Scientist: The target is a bacterial dihydrolipoamide acyltransferase: MLKEGMNFTQSKVVKESETAAKVASGALEVFSTPMLIAFMESTAFTLAQKELGEGDTTVGISVNIKHLKANLIGDELTCTATLDKIEGKKLDFSVKVFHGETLVGEGEHSRFIVNEEKFLAKLKK

The starting nanobody, numbered sequentially along its chain, is: QLQLVESGGGLVQAGGSMRLSCAASRNVVIYEMGWHRQAPGKQRELVAKIFLIIEEYADSVKGRFTISRDNTKNTVYLQMNSLKVEDTAVYYCAAKRISNGEYYWGQGTQVTVSS

Co-folded model of the target and the binder:
């Protein structure tokens, strides 16, 4: 069951495919801002998904983050998501990414709880 | 019930490559998907697993094997490069539901690496 104050931490190693050059979001072979956001979102998604029953999931509705430090292929990054607030079906998270002790990025992310089948059915009309 | 069906195994020479596929009977985005293997006389061991964008590999296959997924096809892949005789095993696809830890297993596919 979801509770305010819950957190989840996971780590990943920066892949070549996640560089700005590879995702076409910039010129350099550094960890891209879009993939930093994906890592943060994945962490918040996982936190929520562990507590949801069959058929329910979350969809992202907003992201507001800062990308503060660059990282190279092979750097190990750690992301922590914290569930700060629950408002009905809306979940508000804070997210932080570290490389060792160095803050790489941080911000806020909101998700909405949906039933997978119902959500997709509305889109396919 | 979630069903998993492996394919792509067979005979390959050492140094060669092979790609395994695991087709799921439904969407598996919320599952931790993985490949395990069991060599003759050994216990089944984790080879690789993936959940969302997070991948994990056994030390013995790092740099040689790559797990990936195509959620539009409900399929998980294991690309195996630079194969060694010790990679010979039955390879099993597994799905672990992250909310309760329940496992689902495929039937396995034989990979034989000849010297």
């Amino acid at each position: 069951m979801l509770k305010e104050g819950m957190n989840f931490t996971q780590s990943k190693v920066v892949k070549e495919s996640e560089t700005a050059a590879k995702v076409a979001s910039g010129a350099l072979e550094v960890f891209s801002t879009p993939m930093l956001i994906a890592f943060m979102e994945s962490t918040a998604f996982t936190l929520a998904q562990k507590e949801l029953g069959e058929g329910d999931t979350t969809v992202g509705i907003s992201v507001n983050i800062k990308h503060l430090k660059a990282n190279l292929i092979g750097d190990e990054l750690t992301c922590t998501a914290t569930l700060d607030k629950i408002e009905g079906k809306k979940l508000d998270f804070s997210v932080k990414v570290f490389h060792g002790e160095t803050l790489v990025g941080e911000g806020e992310h909101s998700r909405f709880i949906v039933n997978e089948e119902k959500f997709l059915a509305k889109l396919k009309k | 019930q979630l069903q998993l069906v492996e394919s792509g195994g067979g005979l390959v020479q050492a140094g060669g490559s092979m790609r395994l596929s695991c087709a799921a009977s439904r969407n598996v985005v919320i599952y931790e998907m993985g490949w395990h293997r069991q060599a003759p006389g050994k216990q089944r061991e984790l080879v690789a697993k993936i959940f969302l964008i997070i991948e994990e590999y056994a030390d013995s296959v790092k740099g040689r094997f790559t797990i990936s997924r195509d959620n539009t096809k409900n399929t998980v892949y294991l690309q195996m490069n630079s194969l060694k005789v010790e990679d010979t095993a039955v390879y099993y696809c597994a799905a672990k539901r992250i909310s309760n830890g329940e496992y689902y297993w495929g039937q396995g596919t034989q990979v034989t690496v000849s010297s």

All structures and outcomes here are computed predictions, with no binding measured.

The first step is I30L, in the binder's CDR1. What happens?

Colleague: It is predicted to be beneficial. Ile30 rests against the target's Gln49, and Leu30 keeps that contact while also reaching Phe45 on the same helix. Leucine branches farther from the backbone, which may help it meet the aromatic ring. This design becomes the incumbent, the best so far and the basis for the next mutation.

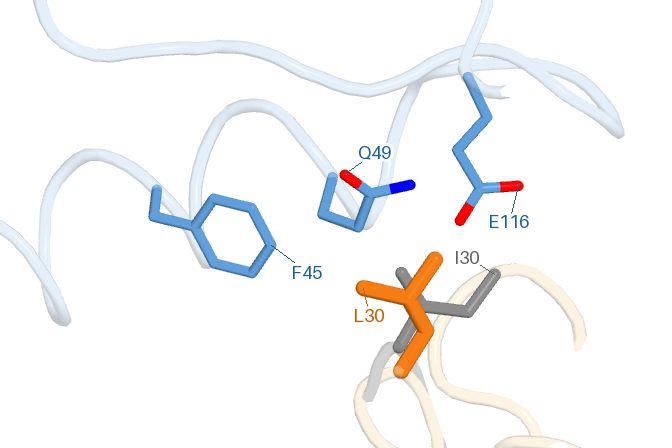
I30L, with the old side chain in gray, the new one in orange, and target residues Phe45, Gln49 and Glu116 in blue. Each close-up shows one of several predicted models, with close polar atoms joined by dashes; only those that persist from model to model count as bonds in the text.

Scientist: What about E102D, in CDR3?

Colleague: That comes out neutral, so the incumbent keeps Glu102. Neither side chain makes a lasting contact with the target, and the mutation preserves the negative charge.

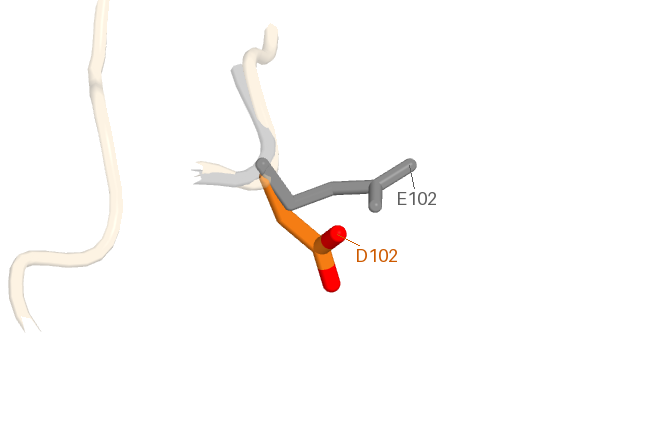
E102D, with no target residue near enough to be drawn.

Scientist: And S99D, in the same loop?

Colleague: It scores below the incumbent and is dropped. Serine and aspartate both only graze the target's Gln49, Lys50 and Leu52, so the added charge finds no salt bridge with the lysine. Elsewhere, the binder's own Leu52 loses contact with target Ser42. The local contacts don't explain the decline.

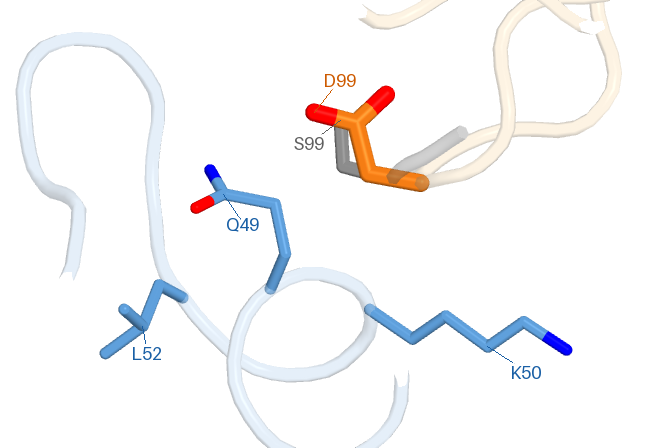
S99D beside target residues Gln49, Lys50 and Leu52.

Scientist: How does L52N, in the binder's CDR2, fare?

Colleague: It is expected to hurt, and the leucine stays. Leucine lies against the target's Ser42 and Phe45, whereas asparagine forms a hydrogen bond to Ser42 and gives up Phe45. In this setting, the polar bond apparently fails to make up for the lost contact with the ring.

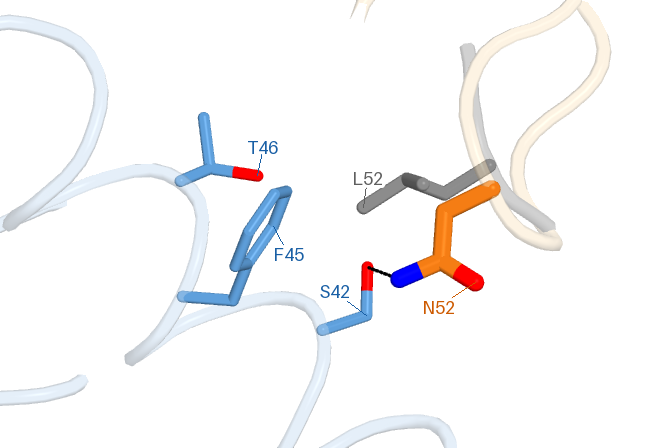
L52N beside target residues Ser42, Phe45 and Thr46.

Scientist: What does I54Q do, also in CDR2?

Colleague: It is predicted to be strongly deleterious and is discarded. Ile54 sits against Gln10 and Lys12 on a target strand and Phe39 on a helix. With glutamine, the binder cannot be placed reliably. A polar amide probably suits the ring and the hydrocarbon stem of the lysine less well than isoleucine does.

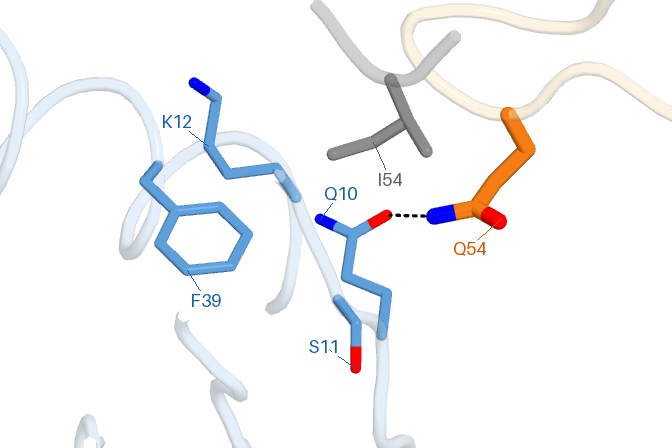
I54Q beside target residues Gln10, Ser11, Lys12 and Phe39.

Scientist: Suppose L30D in CDR1 comes with I53L in CDR2?

Colleague: The pair scores far below the incumbent, so neither is kept. Beforehand, Leu30 touches the target's Phe45 and Gln49, and Ile53 nestles among its Lys12, Phe39 and Ser42. Afterwards, no dependable arrangement emerges. A charge beside Phe45 could be costly, as could altered branching at position 53, but the effects can't be separated.

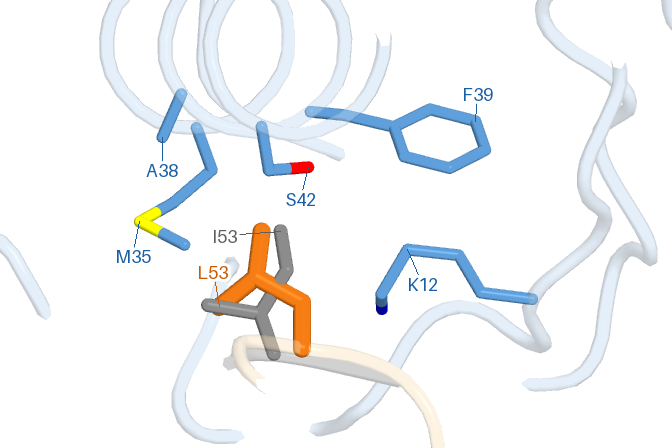
I53L beside target residues Lys12, Met35, Ala38, Phe39 and Ser42.

Scientist: And F51H in CDR2 with I98L in CDR3?

Colleague: Together they are expected to hurt, and the incumbent stands. Phe51 leans on the target's Thr46, and Ile98 on its Gln49 and Lys50, all along one helix. The variant's position is too uncertain to read contacts from. Histidine's smaller, more polar ring or leucine's different shape might loosen the fit.

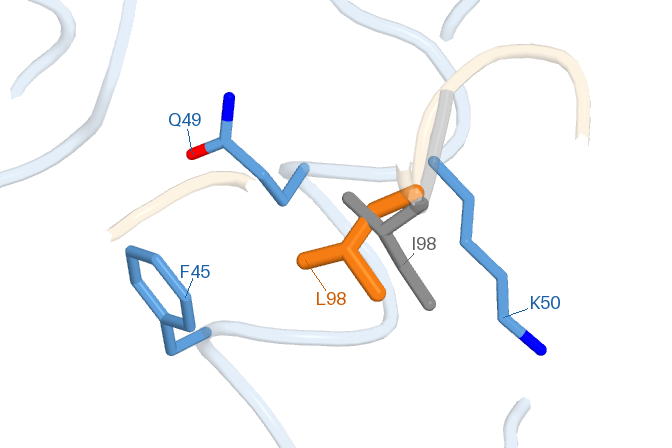
I98L beside target residues Phe45, Gln49 and Lys50.

Scientist: What comes of L30S in CDR1 plus L52W in CDR2?

Colleague: The prediction is strongly deleterious, so both leucines remain. They share the target's Phe45, with Leu30 also touching Gln49 and Leu52 touching Ser42. The variant has no convincing placement. Serine removes nonpolar surface and tryptophan may crowd the helix, and either could be responsible.

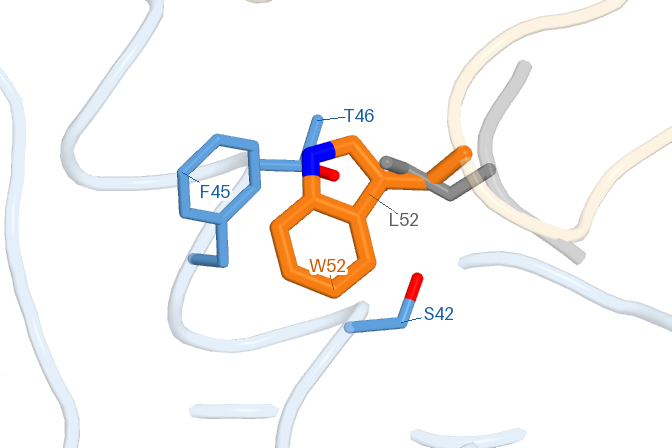
L52W beside target residues Ser42, Phe45 and Thr46.

Scientist: How about R97H, I98Y and S99N, all in CDR3?

Colleague: That step scores far below the incumbent and is set aside. Arg97 has a salt bridge to the target's Glu54, Ile98 contacts its Gln49 and Lys50, and Ser99 only brushes the surface. The new contacts are unresolved. Histidine, being mostly uncharged, would probably weaken the salt bridge, and tyrosine adds bulk, but no mutation can be singled out.

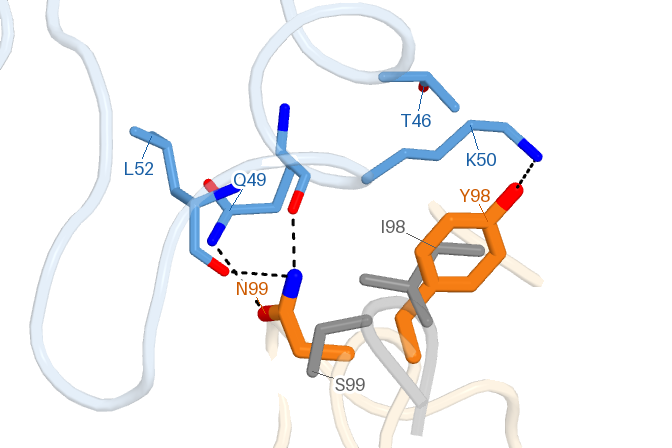
I98Y and S99N beside target residues Thr46, Gln49, Lys50 and Leu52.

Scientist: What if L52N in CDR2 is combined with K96R and G101T in CDR3?

Colleague: The combination is predicted to be beneficial, and all three enter the incumbent. Asn52 again forms a hydrogen bond to target Ser42, but now also keeps the Phe45 contact that leucine makes. The binder's Phe51 gains contact with Phe45 too, and its Ser99 settles against target Lys50.

Positions 96 and 101 have no persistent target contact before or after. Since L52N alone is deleterious, one or both CDR3 mutations presumably help indirectly, perhaps by adjusting the loop's shape.

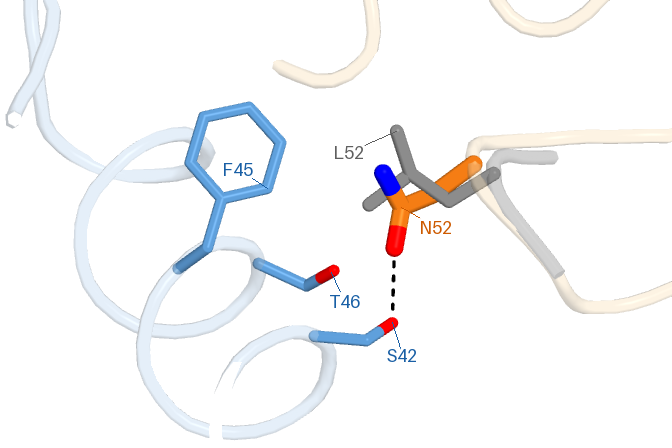
L52N with target residues Ser42, Phe45 and Thr46.

Scientist: From there, what do N52I and I53V do in CDR2?

Colleague: They are expected to hurt badly and aren't carried forward. In the incumbent, Asn52 engages the target's Ser42 and Phe45, and Ile53 its Lys12, Phe39 and Ser42. The variant's binding mode is unclear. Isoleucine cannot supply asparagine's side-chain hydrogen bond, and valine may be too short to fill the space at 53.

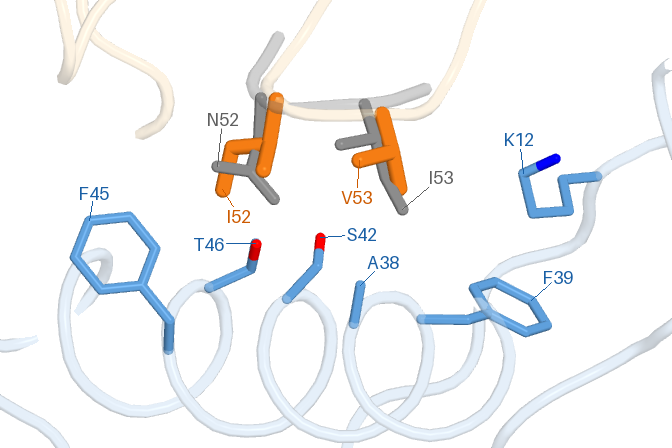
N52I and I53V beside target residues including Lys12, Phe39, Ser42 and Phe45.

Scientist: And I53T and I54L in CDR2, with R97D in CDR3?

Colleague: This set is predicted to be strongly deleterious, leaving the incumbent unchanged. The two isoleucines cover the target's Gln10, Lys12, Phe39 and Ser42, while Arg97 pairs with its Glu54. No trustworthy complex emerges with the mutations. Aspartate could repel Glu54, threonine adds polarity near Phe39, and leucine alters the shape, so there are several plausible causes.

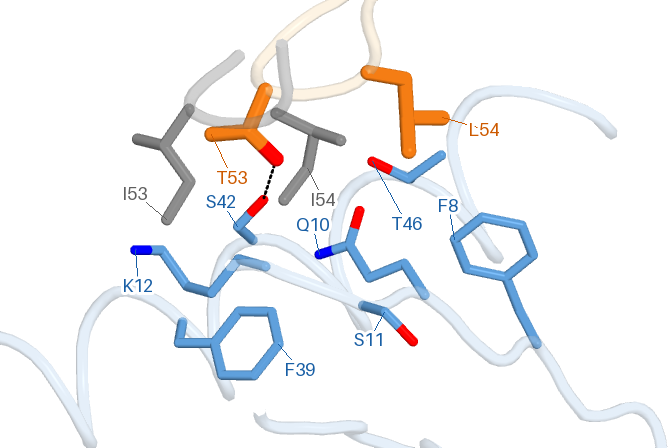
I53T and I54L beside target residues including Gln10, Lys12, Phe39 and Ser42.

Scientist: What about V29S and Y31L, in CDR1?

Colleague: This design scores above the incumbent and replaces it. Val29 has no stable target contact, but Ser29 forms a hydrogen bond to the target's Glu116, as the binder's Asn27 now does too. Hydroxyl and amide groups are natural donors for a carboxylate. Leu30 trades the target's Phe45 and Gln49 for Thr57, while Phe51 picks up Gln49.

Position 31 makes no steady contact as tyrosine or leucine. The new bonds are a plausible explanation, though Y31L may contribute indirectly.

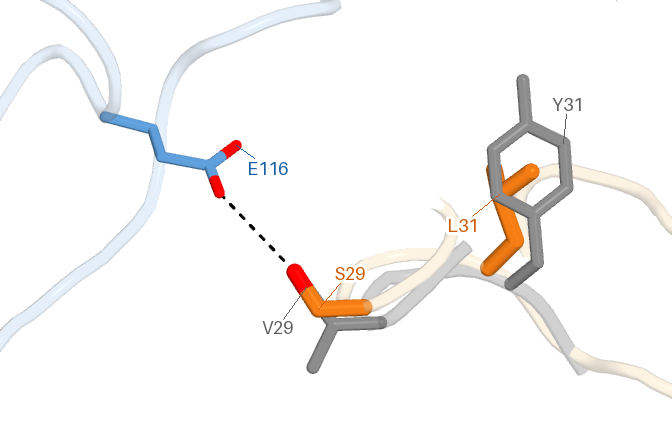
V29S and Y31L with target residue Glu116.

Scientist: How do F51Y, N52Q and I54A fare together in CDR2?

Colleague: They score far below the new incumbent and are dropped. By now Phe51 spans the target's Phe45, Thr46 and Gln49, Asn52 meets Ser42 and Phe45, and Ile54 lies on Gln10 and Lys12. Where the variant sits is uncertain. An added hydroxyl and a longer amide might crowd the helix, while alanine could leave a gap over the strand.

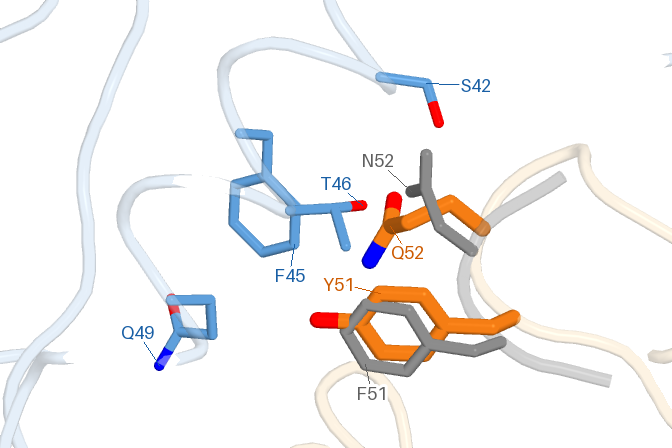
F51Y and N52Q beside target residues Ser42, Phe45, Thr46 and Gln49.

Scientist: And I54Y by itself?

Colleague: It is expected to hurt a great deal, so Ile54 stays. Where isoleucine fits against the target's Gln10 and Lys12, tyrosine merely skims Gln10. The binder's Ser29 also loses its bond to target Glu116. Taken with I54Q, this suggests that the site prefers a compact nonpolar side chain.

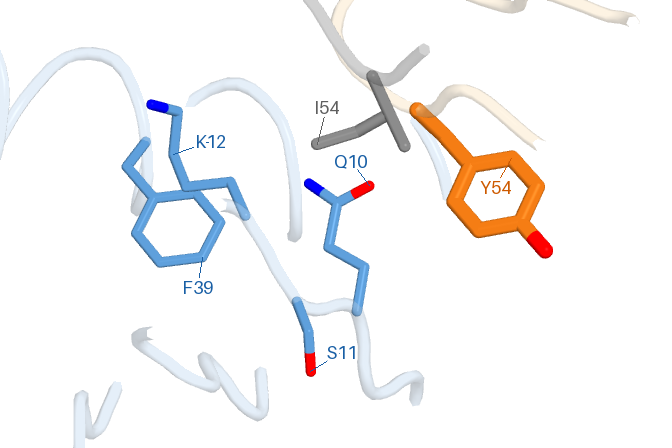
I54Y beside target residues Gln10, Ser11, Lys12 and Phe39.

Scientist: What does V28I do in CDR1?

Colleague: The predicted effect is neutral, and Val28 is retained. Neither residue holds a contact with the target. Nearby, Leu30 regains target Phe45 while Asn27 loses its bond to target Glu116, changes that may roughly cancel.

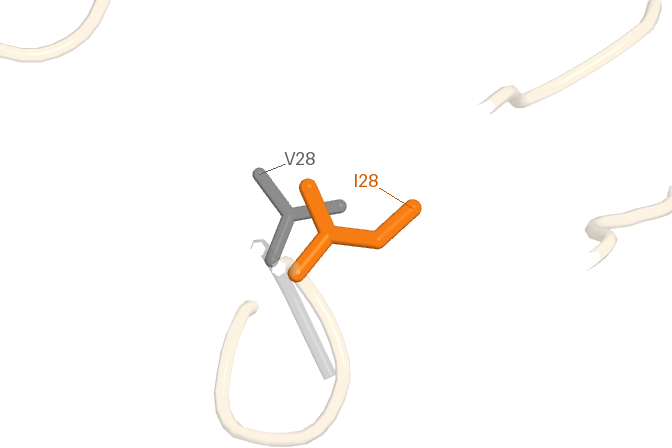
V28I, with no target residue within drawing distance.

Scientist: And E55G, in CDR2?

Colleague: It is predicted to be deleterious, so the glutamate stays. Glu55 forms a salt bridge with the target's Lys15, and glycine offers no contact in its place. Ser29 also loses target Glu116, and Ile98 loses target Gln49. Removing the charge pair probably matters, and glycine's flexibility may unsettle the wider fit.

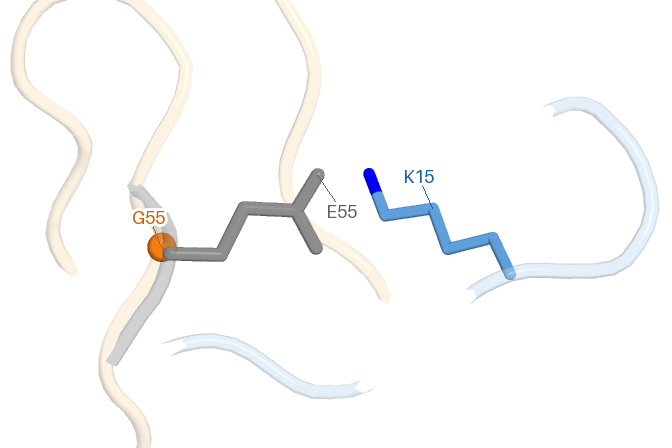
E55G beside target residue Lys15.

Scientist: Which design is best overall?

Colleague: The one carrying V29S, I30L, Y31L, L52N, K96R and G101T. It scores far above the start, although its predicted interface is only moderately confident.

Its sequence is: QLQLVESGGGLVQAGGSMRLSCAASRNVSLLEMGWHRQAPGKQRELVAKIFNIIEEYADSVKGRFTISRDNTKNTVYLQMNSLKVEDTAVYYCAARRISNTEYYWGQGTQVTVSS

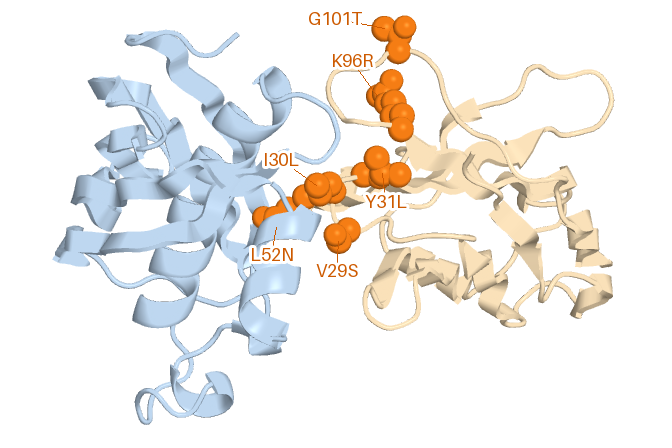
The final complex, with the target in pale blue, the binder in pale orange, and side chains that differ from the start as orange spheres.

Scientist: So what does this target want from a binder?

Colleague: The predictions favor a largely hydrophobic CDR2 at the center. Phe51 lays an aromatic ring against the target's Phe45, Thr46 and Gln49, Ile53 fits among its Lys12, Phe39 and Ser42, and Ile54 covers its Gln10 and Lys12. The case for a compact nonpolar residue is clearest at 54, since 51 and 53 change only in combinations. Asn52 supplies a hydrogen bond to target Ser42, but is favored here only alongside Arg96 and Thr101.

Around that center, they favor hydrogen-bond donors at binder positions 27 and 29 for target Glu116, leucine at 30 against Thr57, and an acidic residue at 55 for Lys15. In CDR3, Ile98 lies on the target's Gln49 and Lys50, with the small Ser99 also meeting Lys50. Arg97 ends up resting against target Glu54 and bonding to the backbone of target Leu52.

They argue against glutamine or tyrosine at binder position 54, glycine at 55 and aspartate at 99. They also suggest caution in changing several contact residues at once, even with similar side chains.